# Design review: a minibinder for a Cytophagales STAS/SEC14 domain-containing protein

Target sequence: MVTRLLHETPVLALSHDEFTDWLYLEWYGAPTLAQVQESCAIIGQVLREDNTQKVLCDISQVVHPNQEAVQWALTEWLPTVRNVGLRYVAWVYSQHYIIGRETFDRLHVLLTDPVVAAFDDLASAYDWLQQQA

Starting binder, 92 residues: HDDDERRRIRFRRFRRQFRNLLFSLVYRLLRRSGDDDDDKEVYEFLERMDKALDNGDFDELEKNLNKAKDDANKEELEIIEEMFELIREYRR

A model of the two together, with the target as the first chain:
Amino acid sequence: MVTRLLHETPVLALSHDEFTDWLYLEWYGAPTLAQVQESCAIIGQVLREDNTQKVLCDISQVVHPNQEAVQWALTEWLPTVRNVGLRYVAWVYSQHYIIGRETFDRLHVLLTDPVVAAFDDLASAYDWLQQQA
Amino acid sequence: HDDDERRRIRFRRFRRQFRNLLFSLVYRLLRRSGDDDDDKEVYEFLERMDKALDNGDFDELEKNLNKAKDDANKEELEIIEEMFELIREYRR
């Protein structure tokens, strides 16, 4: 099985897992809103090109989550990609940092397309995402 | 500083490559899993490996990989051997 690196920025490694058929997003450091917006534009293009229905969004390596960026991604960006086929997002938190988690917890329960679920560990996120149709 | 940034980039690359092999291994283990209890063991293995990777705990990574070898088929063994090689190359 081959996981293919599609794109890399200072704050994101974007890969496609050819076996599970999902995008794997690894976020790093302290992404600014502008950096998140630039990365999300690339992610949206990849979603359109690959017709991928699932995303594993791993923020466990983020040391300072940006609450403004989380709010923007969930309320402004995510609706723009539901029409391209994205159905499920698994979100993996950093166990050491809860900044932005409160914002995410308030907002993701309002989302039904795509469905966004949050997890404290990668294994739970992987399991959940694998179970989705 | 530049030295710190270089170390972070090198670990980031290792982590990504190692995680990709780990996902491959987990998928193969799940495919031959017989029931929910077997699946639970595979996800517990993934959790232990992910935590060890995040902590840079190479002894724990190698301990769990050695345990996984005991029951591995040929394809799984090849993945496990690549994971050991990545650890060896990173630590060189």
């Amino acid at each position: 099985m081959v996981t293919r690196l599609l794109h890399e920025t200072p704050v994101l490694a974007l890969s496609h897992d050819e076996f599970t058929d999902w995008l794997y997003l690894e976020w790093y450091g302290a992404p600014t809103l502008a950096q998140v917006q630039e990365s999300c534009a690339i992610i949206g293009q990849v979603l359109r090109e690959d017709n991928t229905q699932k995303v594993l969004c791993d923020i466990s390596q983020v040391v300072h989550p940006n609450q403004e960026a989380v709010q923007w991604a969930l309320t402004e960006w995510l609706p723009t990609v539901r029409n391209v086929g994205l159905r499920y997002v698994a979100w993996v938190y950093s166990q050491h940092y809860i900044i932005g988690r409160e914002t995410f917890d308030r907002l993701h329960v309002l989302l039904t397309d795509p469905v966004v679920a949050a997890f404290d560990d990668l294994a739970s996120a992987y399991d959940w995402l694998q179970q989705q149709a | 500083h530049d030295d710190d940034e270089r170390r972070r980039i090198r670990f980031r690359r290792f982590r990504r490559q190692f995680r990709n092999l780990l996902f491959s291994l987990v998928y193969r283990l799940l495919r031959r899993s017989g029931d929910d209890d077997d699946d639970k063991e595979v996800y517990e293995f993934l959790e232990r490996m992910d935590k060890a990777l995040d902590n840079g705990d190479f002894d724990e990574l190698e301990k769990n990989l050695n345990k996984a070898k005991d029951d591995a088929n040929k394809e799984e063994l090849e993945i496990i051997e690549e994971m050991f090689e990545l650890i060896r190359e990173y630590r060189r």

The site on this STAS/SEC14 domain-containing protein spans strands, nearby loops and a helix. The target's strands carry acidic Glu8, Glu26 and Asp58, along with Thr3 and Tyr24. Its helix presents Leu122, Ala123, Tyr126 and Asp127, just after the loop residue Asp121. Binder helix 1 lies across the strands and reaches the target helix, which binder helix 2 also meets.

All structures here are computed models, and every binding outcome is predicted from them rather than measured. Each round edits the current lead, initially the starting binder, and is compared with it.

## Round 1: Y27M

Incorporating Y27M is predicted to reduce affinity sharply. Binder Tyr27, in helix 1, rests against the target's loop residue Phe19. The methionine variant cannot be placed reliably on the target, so its contacts are unknown. A flexible thioether may be a poor substitute for a broad ring beside Phe19. The edit is dropped.

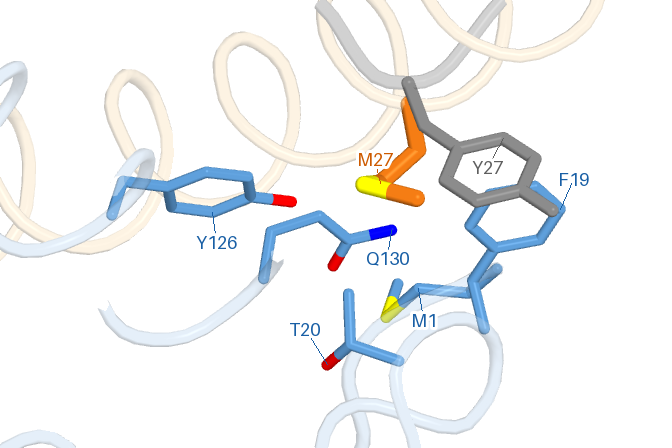
Y27M near target Phe19, Thr20 and Tyr126, with the old side chain gray, the new one orange and target residues blue. The close-ups each come from a single predicted structure, whose polar contacts are dashed; the text counts only contacts that most of the models share.

## Round 2: R12D+D54M

With R12D+D54M, the binder is modelled to hold the target far more loosely. Arg12 in helix 1 forms a salt bridge with target Glu8, hydrogen-bonds to the backbone of Thr9 and Pro10, and lies against Tyr28. Asp54 in helix 2 hydrogen-bonds to target Gln61. No dependable complex emerges for the variant. Both edits remove polar partners, so this round cannot apportion the loss, and neither is kept.

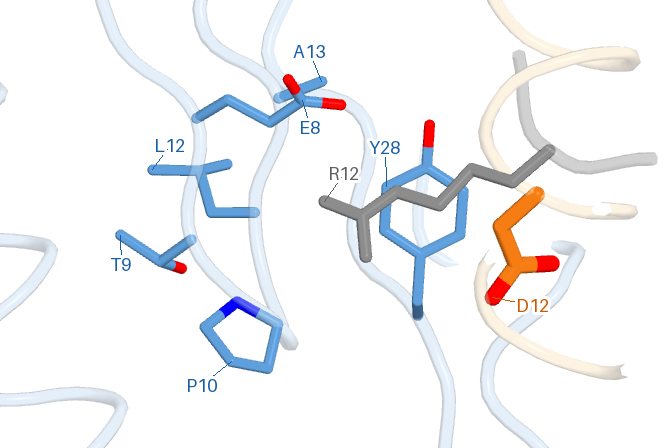
R12D beside target Glu8, Thr9, Pro10 and Tyr28.

## Round 3: F23A

As a variant of the current lead, F23A is a much weaker predicted binder. Phe23 in helix 1 sits against target Tyr24, Leu122 and Tyr126, where strand and helix meet. The variant's placement is uncertain, but a methyl group would presumably leave most of this hydrophobic space empty. Phe23 stays.

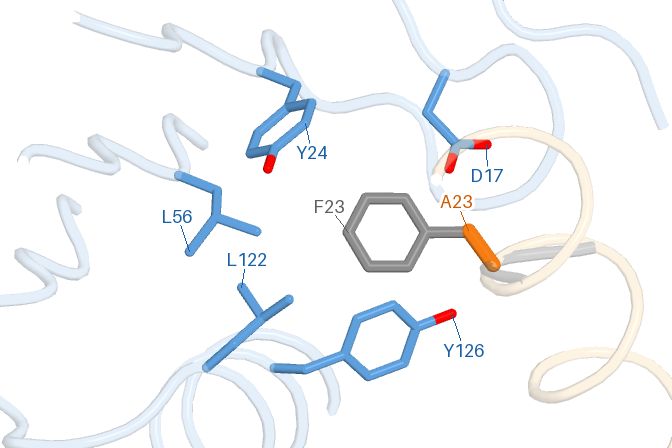
F23A laid onto the earlier design's pose, near target Tyr24, Leu122 and Tyr126.

## Round 4: F23H

F23H in the binder is expected to lower affinity greatly, again without a trustworthy bound model. Histidine keeps a ring, but a smaller, more polar one that is costly to bury without hydrogen-bond partners. Taken with alanine, it suggests that this spot needs both bulk and hydrophobicity. The edit is discarded.

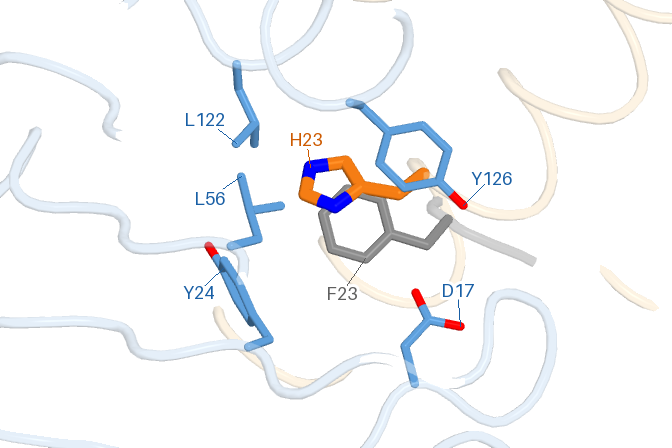
F23H among target Tyr24, Leu56, Leu122 and Tyr126.

## Round 5: R15Y

The prediction classes R15Y as strongly affinity-reducing. Arg15 in helix 1 makes a salt bridge with target Glu26 and leans on Gln61. Tyrosine can hydrogen-bond but has no positive charge, which may be why the variant finds no convincing position on the target. Arg15 is retained.

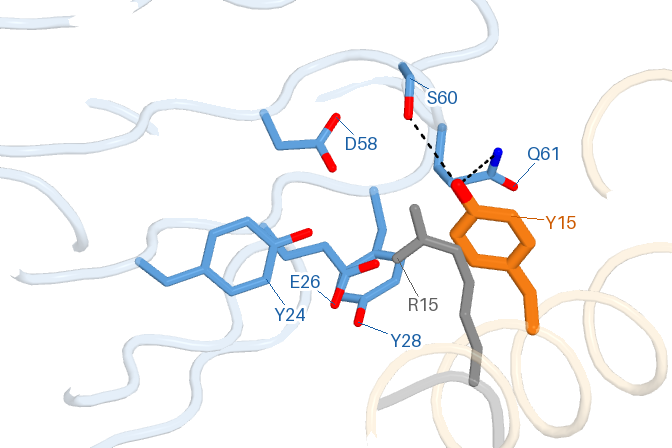
R15Y near target Glu26, Asp58 and Gln61.

## Round 6: R15M

For R15M, the computed verdict is a severely impaired binder, with no clear binding geometry. Methionine preserves much of arginine's length and flexibility but cannot pair with target Glu26. With two quite different neutral side chains faring badly, the charged tip is the likely requirement. The current lead is unchanged.

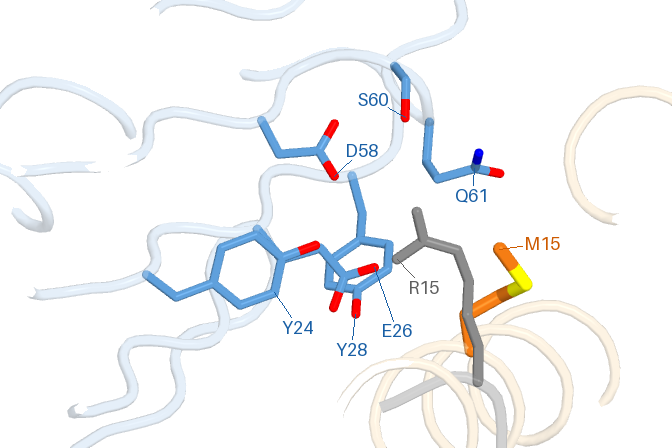
R15M with target Tyr24, Glu26 and Gln61.

## Round 7: R12D

Incorporating R12D alone is predicted to cut affinity steeply, and the complex is too uncertain to read. Aspartate would put a negative charge near target Glu8 and could not replace arginine's hydrogen bonds to the backbone. This edit is enough to account for round 2, which leaves the effect of D54M unknown. Arg12 stays.

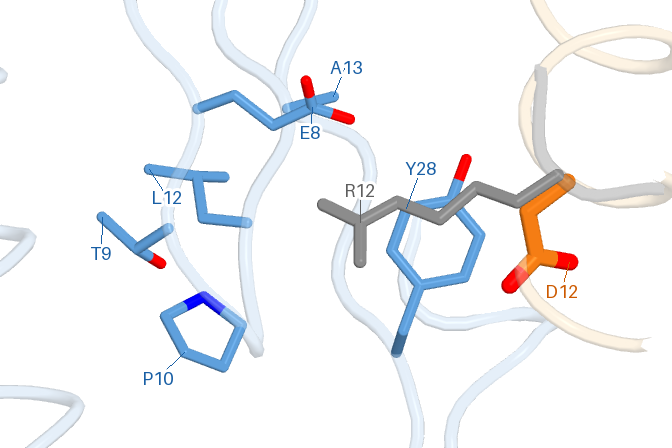
R12D laid onto the earlier design's pose, beside target Glu8, Thr9, Pro10 and Tyr28.

## Round 8: Y43H

With Y43H, modelled binding is far looser. Tyr43 in helix 2 lies against Tyr126 and Asp127 on the target helix. The variant has no reliable placement, but a smaller, more polar ring plausibly covers that surface less well. The edit is not kept.

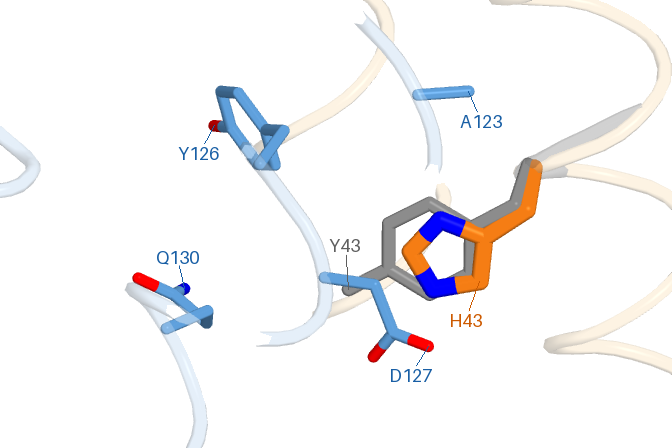
Y43H laid onto the earlier design's pose, near target Ala123, Tyr126 and Asp127.

## Round 9: R19K

As a variant of the current lead, R19K is a much stronger predicted binder. Arg19 in helix 1 hydrogen-bonds to target Tyr24, forms a salt bridge with Asp58 and touches Leu122. Lysine gives up the Leu122 contact in this model, keeps the polar interactions and adds a salt bridge to Glu26. Its compact ammonium group seems to fit between the target's acids better than a broad guanidinium does. This variant becomes the current lead.

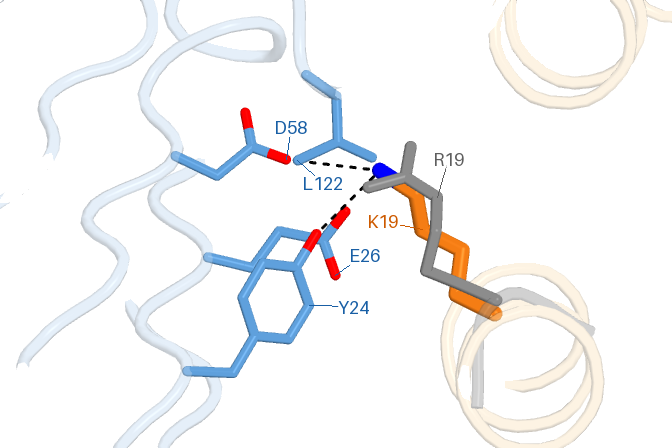
R19K among target Tyr24, Glu26, Asp58 and Leu122.

## Round 10: N20S+Y43F

N20S+Y43F is expected to raise affinity. In helix 1, Asn20 touches target Thr3 and hydrogen-bonds to both its side chain and backbone. Serine keeps all but the backbone bond. In helix 2, Phe43 meets target Ala123, Tyr126 and Asp127 just as Tyr43 does in the current lead, so the hydroxyl appears dispensable. The contacts do not explain the gain, and neither edit can be credited alone. Both are carried forward.

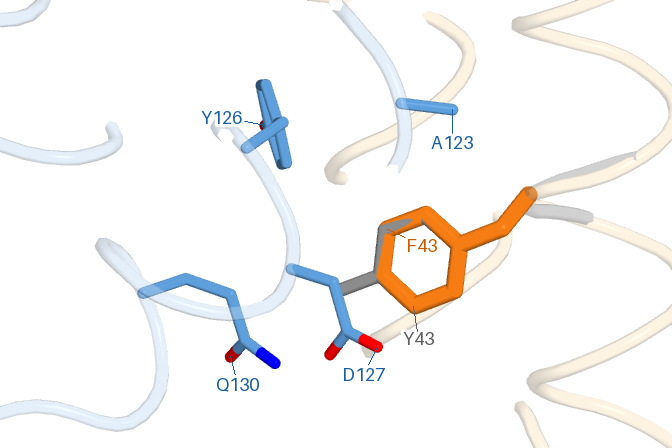
Y43F against target Ala123, Tyr126 and Asp127.

## Round 11: E47G

E47G is classed as affinity-enhancing in the prediction. Glu47 in helix 2 holds a negative charge close to target Asp121. Glycine removes it and only grazes Ala123. Elsewhere, a contact between binder Lys19 and target Leu122, present again in the current lead, disappears. Relief of charge repulsion is the likely benefit, apparently outweighing glycine's usual cost in a helix. The edit joins the current lead.

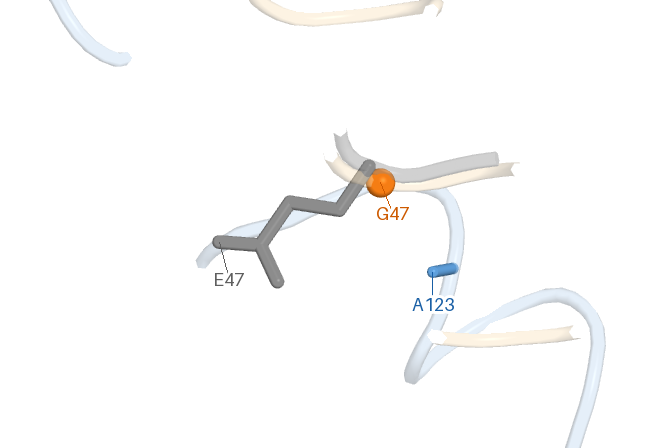
E47G beside target Ala123.

## Round 12: G47K

The computed verdict on G47K is an improved binder. Where glycine offers almost no contact, lysine rests against target Asp121, and binder Phe43 regains contact with target Ala123. No salt bridge is evident, although a positive charge should suit the acidic neighbor, and lysine also favors a helix more than glycine does. Lys47 is carried forward.

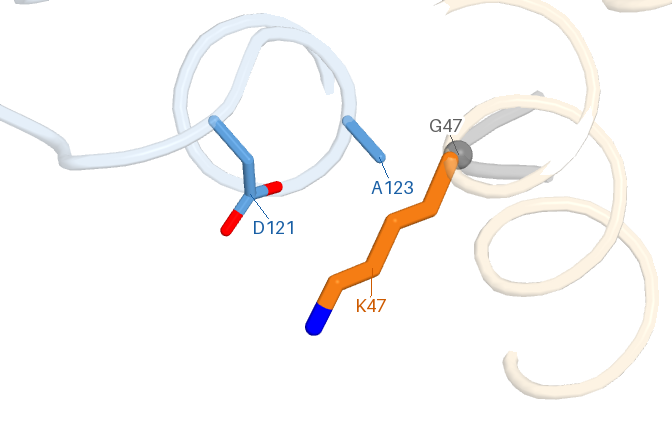
G47K near target Asp121 and Ala123.

## Round 13: Y27M

Incorporating Y27M into the current lead is predicted to reduce affinity heavily. This time the contacts can be read: methionine still touches target Phe19 and also reaches Tyr126, while binder Phe43 loses target Ala123. As in round 1, the inference is that the tyrosine ring offers a fit that methionine cannot, even with an added neighbor. Tyr27 stays.

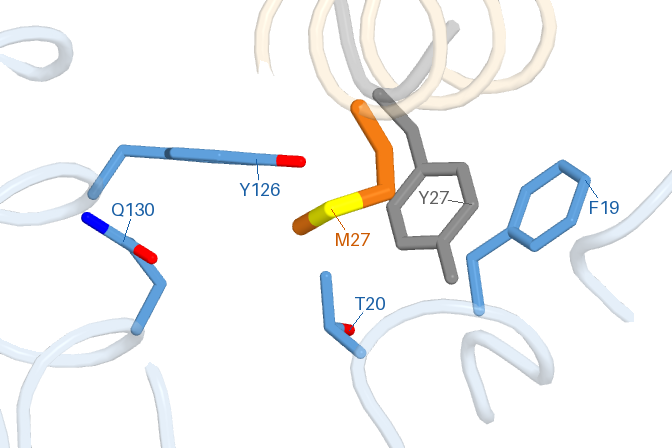
Y27M near target Phe19 and Tyr126.

## Round 14: R92G

With R92G, modelled binding is about as tight as the current lead's. Position 92 ends the binder chain, and neither arginine nor glycine holds a lasting contact with the target. Binder Leu21 picks up a contact with target Met1, to no evident benefit. The edit is not adopted.

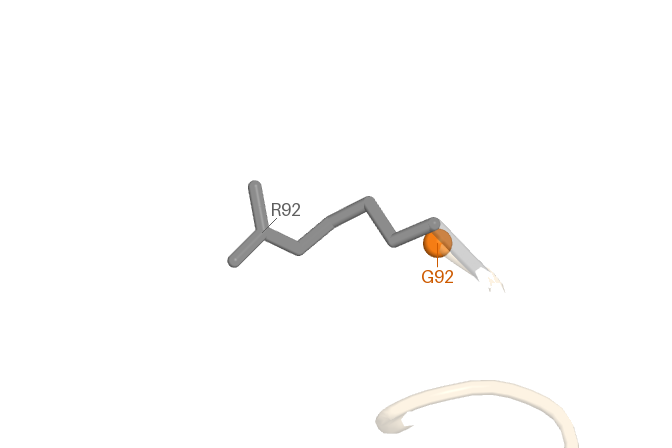
R92G, with no target residue close enough to be drawn.

## Round 15: F23L+N55R

As a variant of the current lead, F23L+N55R is a weaker predicted binder. Leu23 keeps target Tyr126 but loses the Tyr24 and Leu122 contacts that phenylalanine makes. In helix 2, Asn55 only brushes target Gln95, and arginine finds no stable partner. Lost packing at position 23 is the likelier cause, in line with alanine and histidine there, but the edits are not separated. Both are dropped.

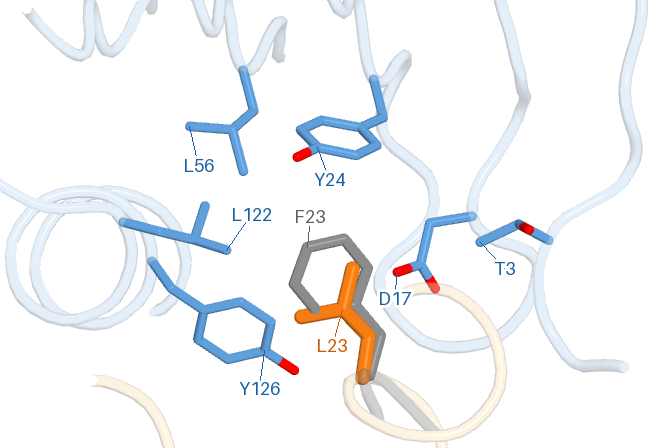
F23L near target Tyr24, Leu122 and Tyr126.

## Round 16: F23L+Y27M

F23L+Y27M is expected to lower affinity substantially. Leu23 again reaches only target Tyr126, while Met27 spreads across Phe19, Thr20, Tyr126 and Gln130. Binder Arg31 gains target Phe19, but binder Val26 and Leu46 both lose target Tyr126. The new contacts apparently fail to make up for the disturbed aromatic packing. Y27M alone already brings a large predicted loss, so leucine's share is unclear. Neither edit is kept.

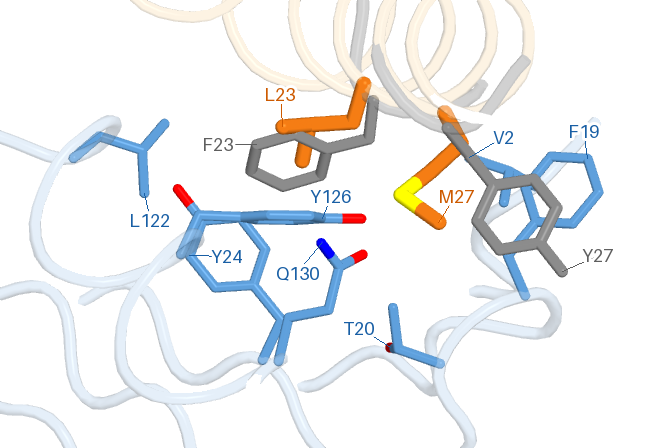
F23L+Y27M among target Phe19, Thr20, Tyr24, Leu122, Tyr126 and Gln130.

## Round 17: K47Q

The prediction classes K47Q as affinity-reducing. Glutamine only skims target Asp121 and Ala123, where lysine sits against Asp121, and binder Phe43 loses target Ala123. Across this position, glycine beats glutamate, and lysine beats both glycine and glutamine. That pattern suggests a preference for a long, positive side chain. Lys47 stays.

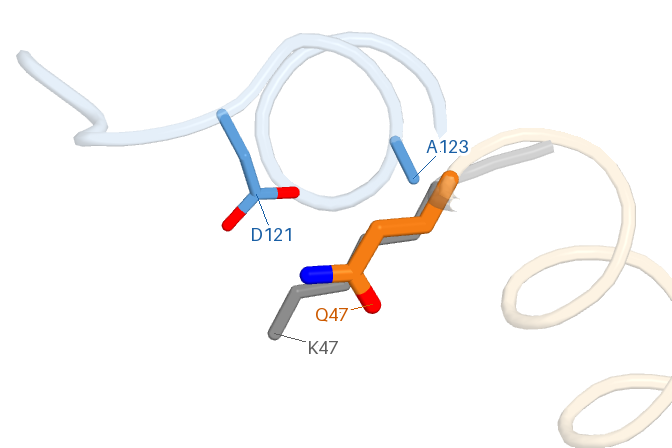
K47Q beside target Asp121 and Ala123.

## Round 18: N66E

For N66E, the computed verdict is a roughly equivalent binder. Position 66 lies in helix 3, and neither asparagine nor glutamate engages the target consistently. The added negative charge is probably too remote to matter. The current lead stands.

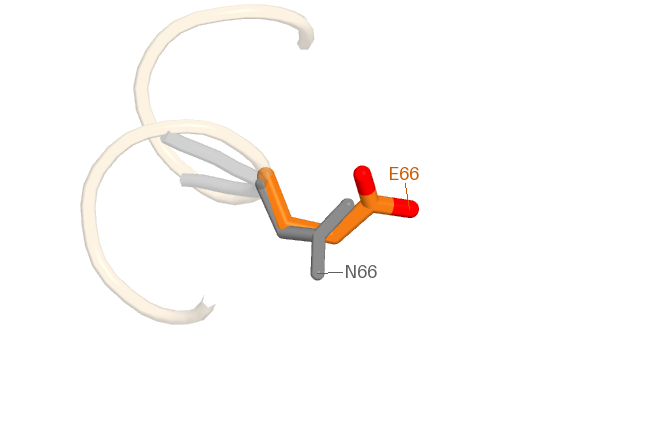
N66E, with no target residue near enough to be shown.

## The resulting design

The best design is the one from round 12, which carries R19K+N20S+Y43F+E47K relative to the start. It is predicted to bind far better than the starting binder, and its interface is modelled with confidence.

Final sequence: HDDDERRRIRFRRFRRQFKSLLFSLVYRLLRRSGDDDDDKEVFEFLKRMDKALDNGDFDELEKNLNKAKDDANKEELEIIEEMFELIREYRR

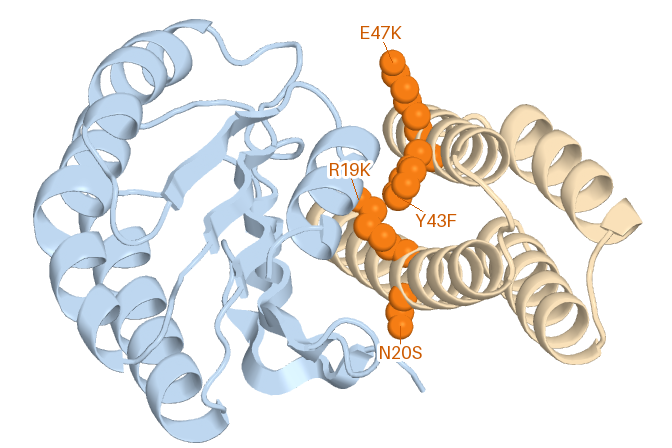
The whole final complex, with the target pale blue, the binder pale orange and side chains that differ from the start as orange spheres.

## What this target wants from a binder

The predictions favor positive charges facing the target's acids. Binder position 12 suits arginine, which pairs with target Glu8 and bonds to the nearby backbone. Position 15 suits arginine against Glu26, and position 19 prefers lysine, which reaches Glu26, Asp58 and Tyr24. Lysine is also the best residue tried at position 47, beside target Asp121.

They also favor large aromatic rings on the hydrophobic part of the site: binder Phe23 against target Tyr24, Leu122 and Tyr126, binder Tyr27 against Phe19, and phenylalanine or tyrosine at position 43 along the target helix. Binder Val26 and Leu46 complete the packing around target Tyr126, though neither is varied. Binder Ser20 keeps a hydrogen bond to target Thr3, but its benefit is not separated from that of Phe43.

The predictions disfavor acids at binder positions 12 and 47, tyrosine or methionine at 15, and smaller, more polar or more flexible replacements for the rings at 23, 27 and 43. The edits tried away from the interface, at 66 and 92, leave predicted affinity about where it is.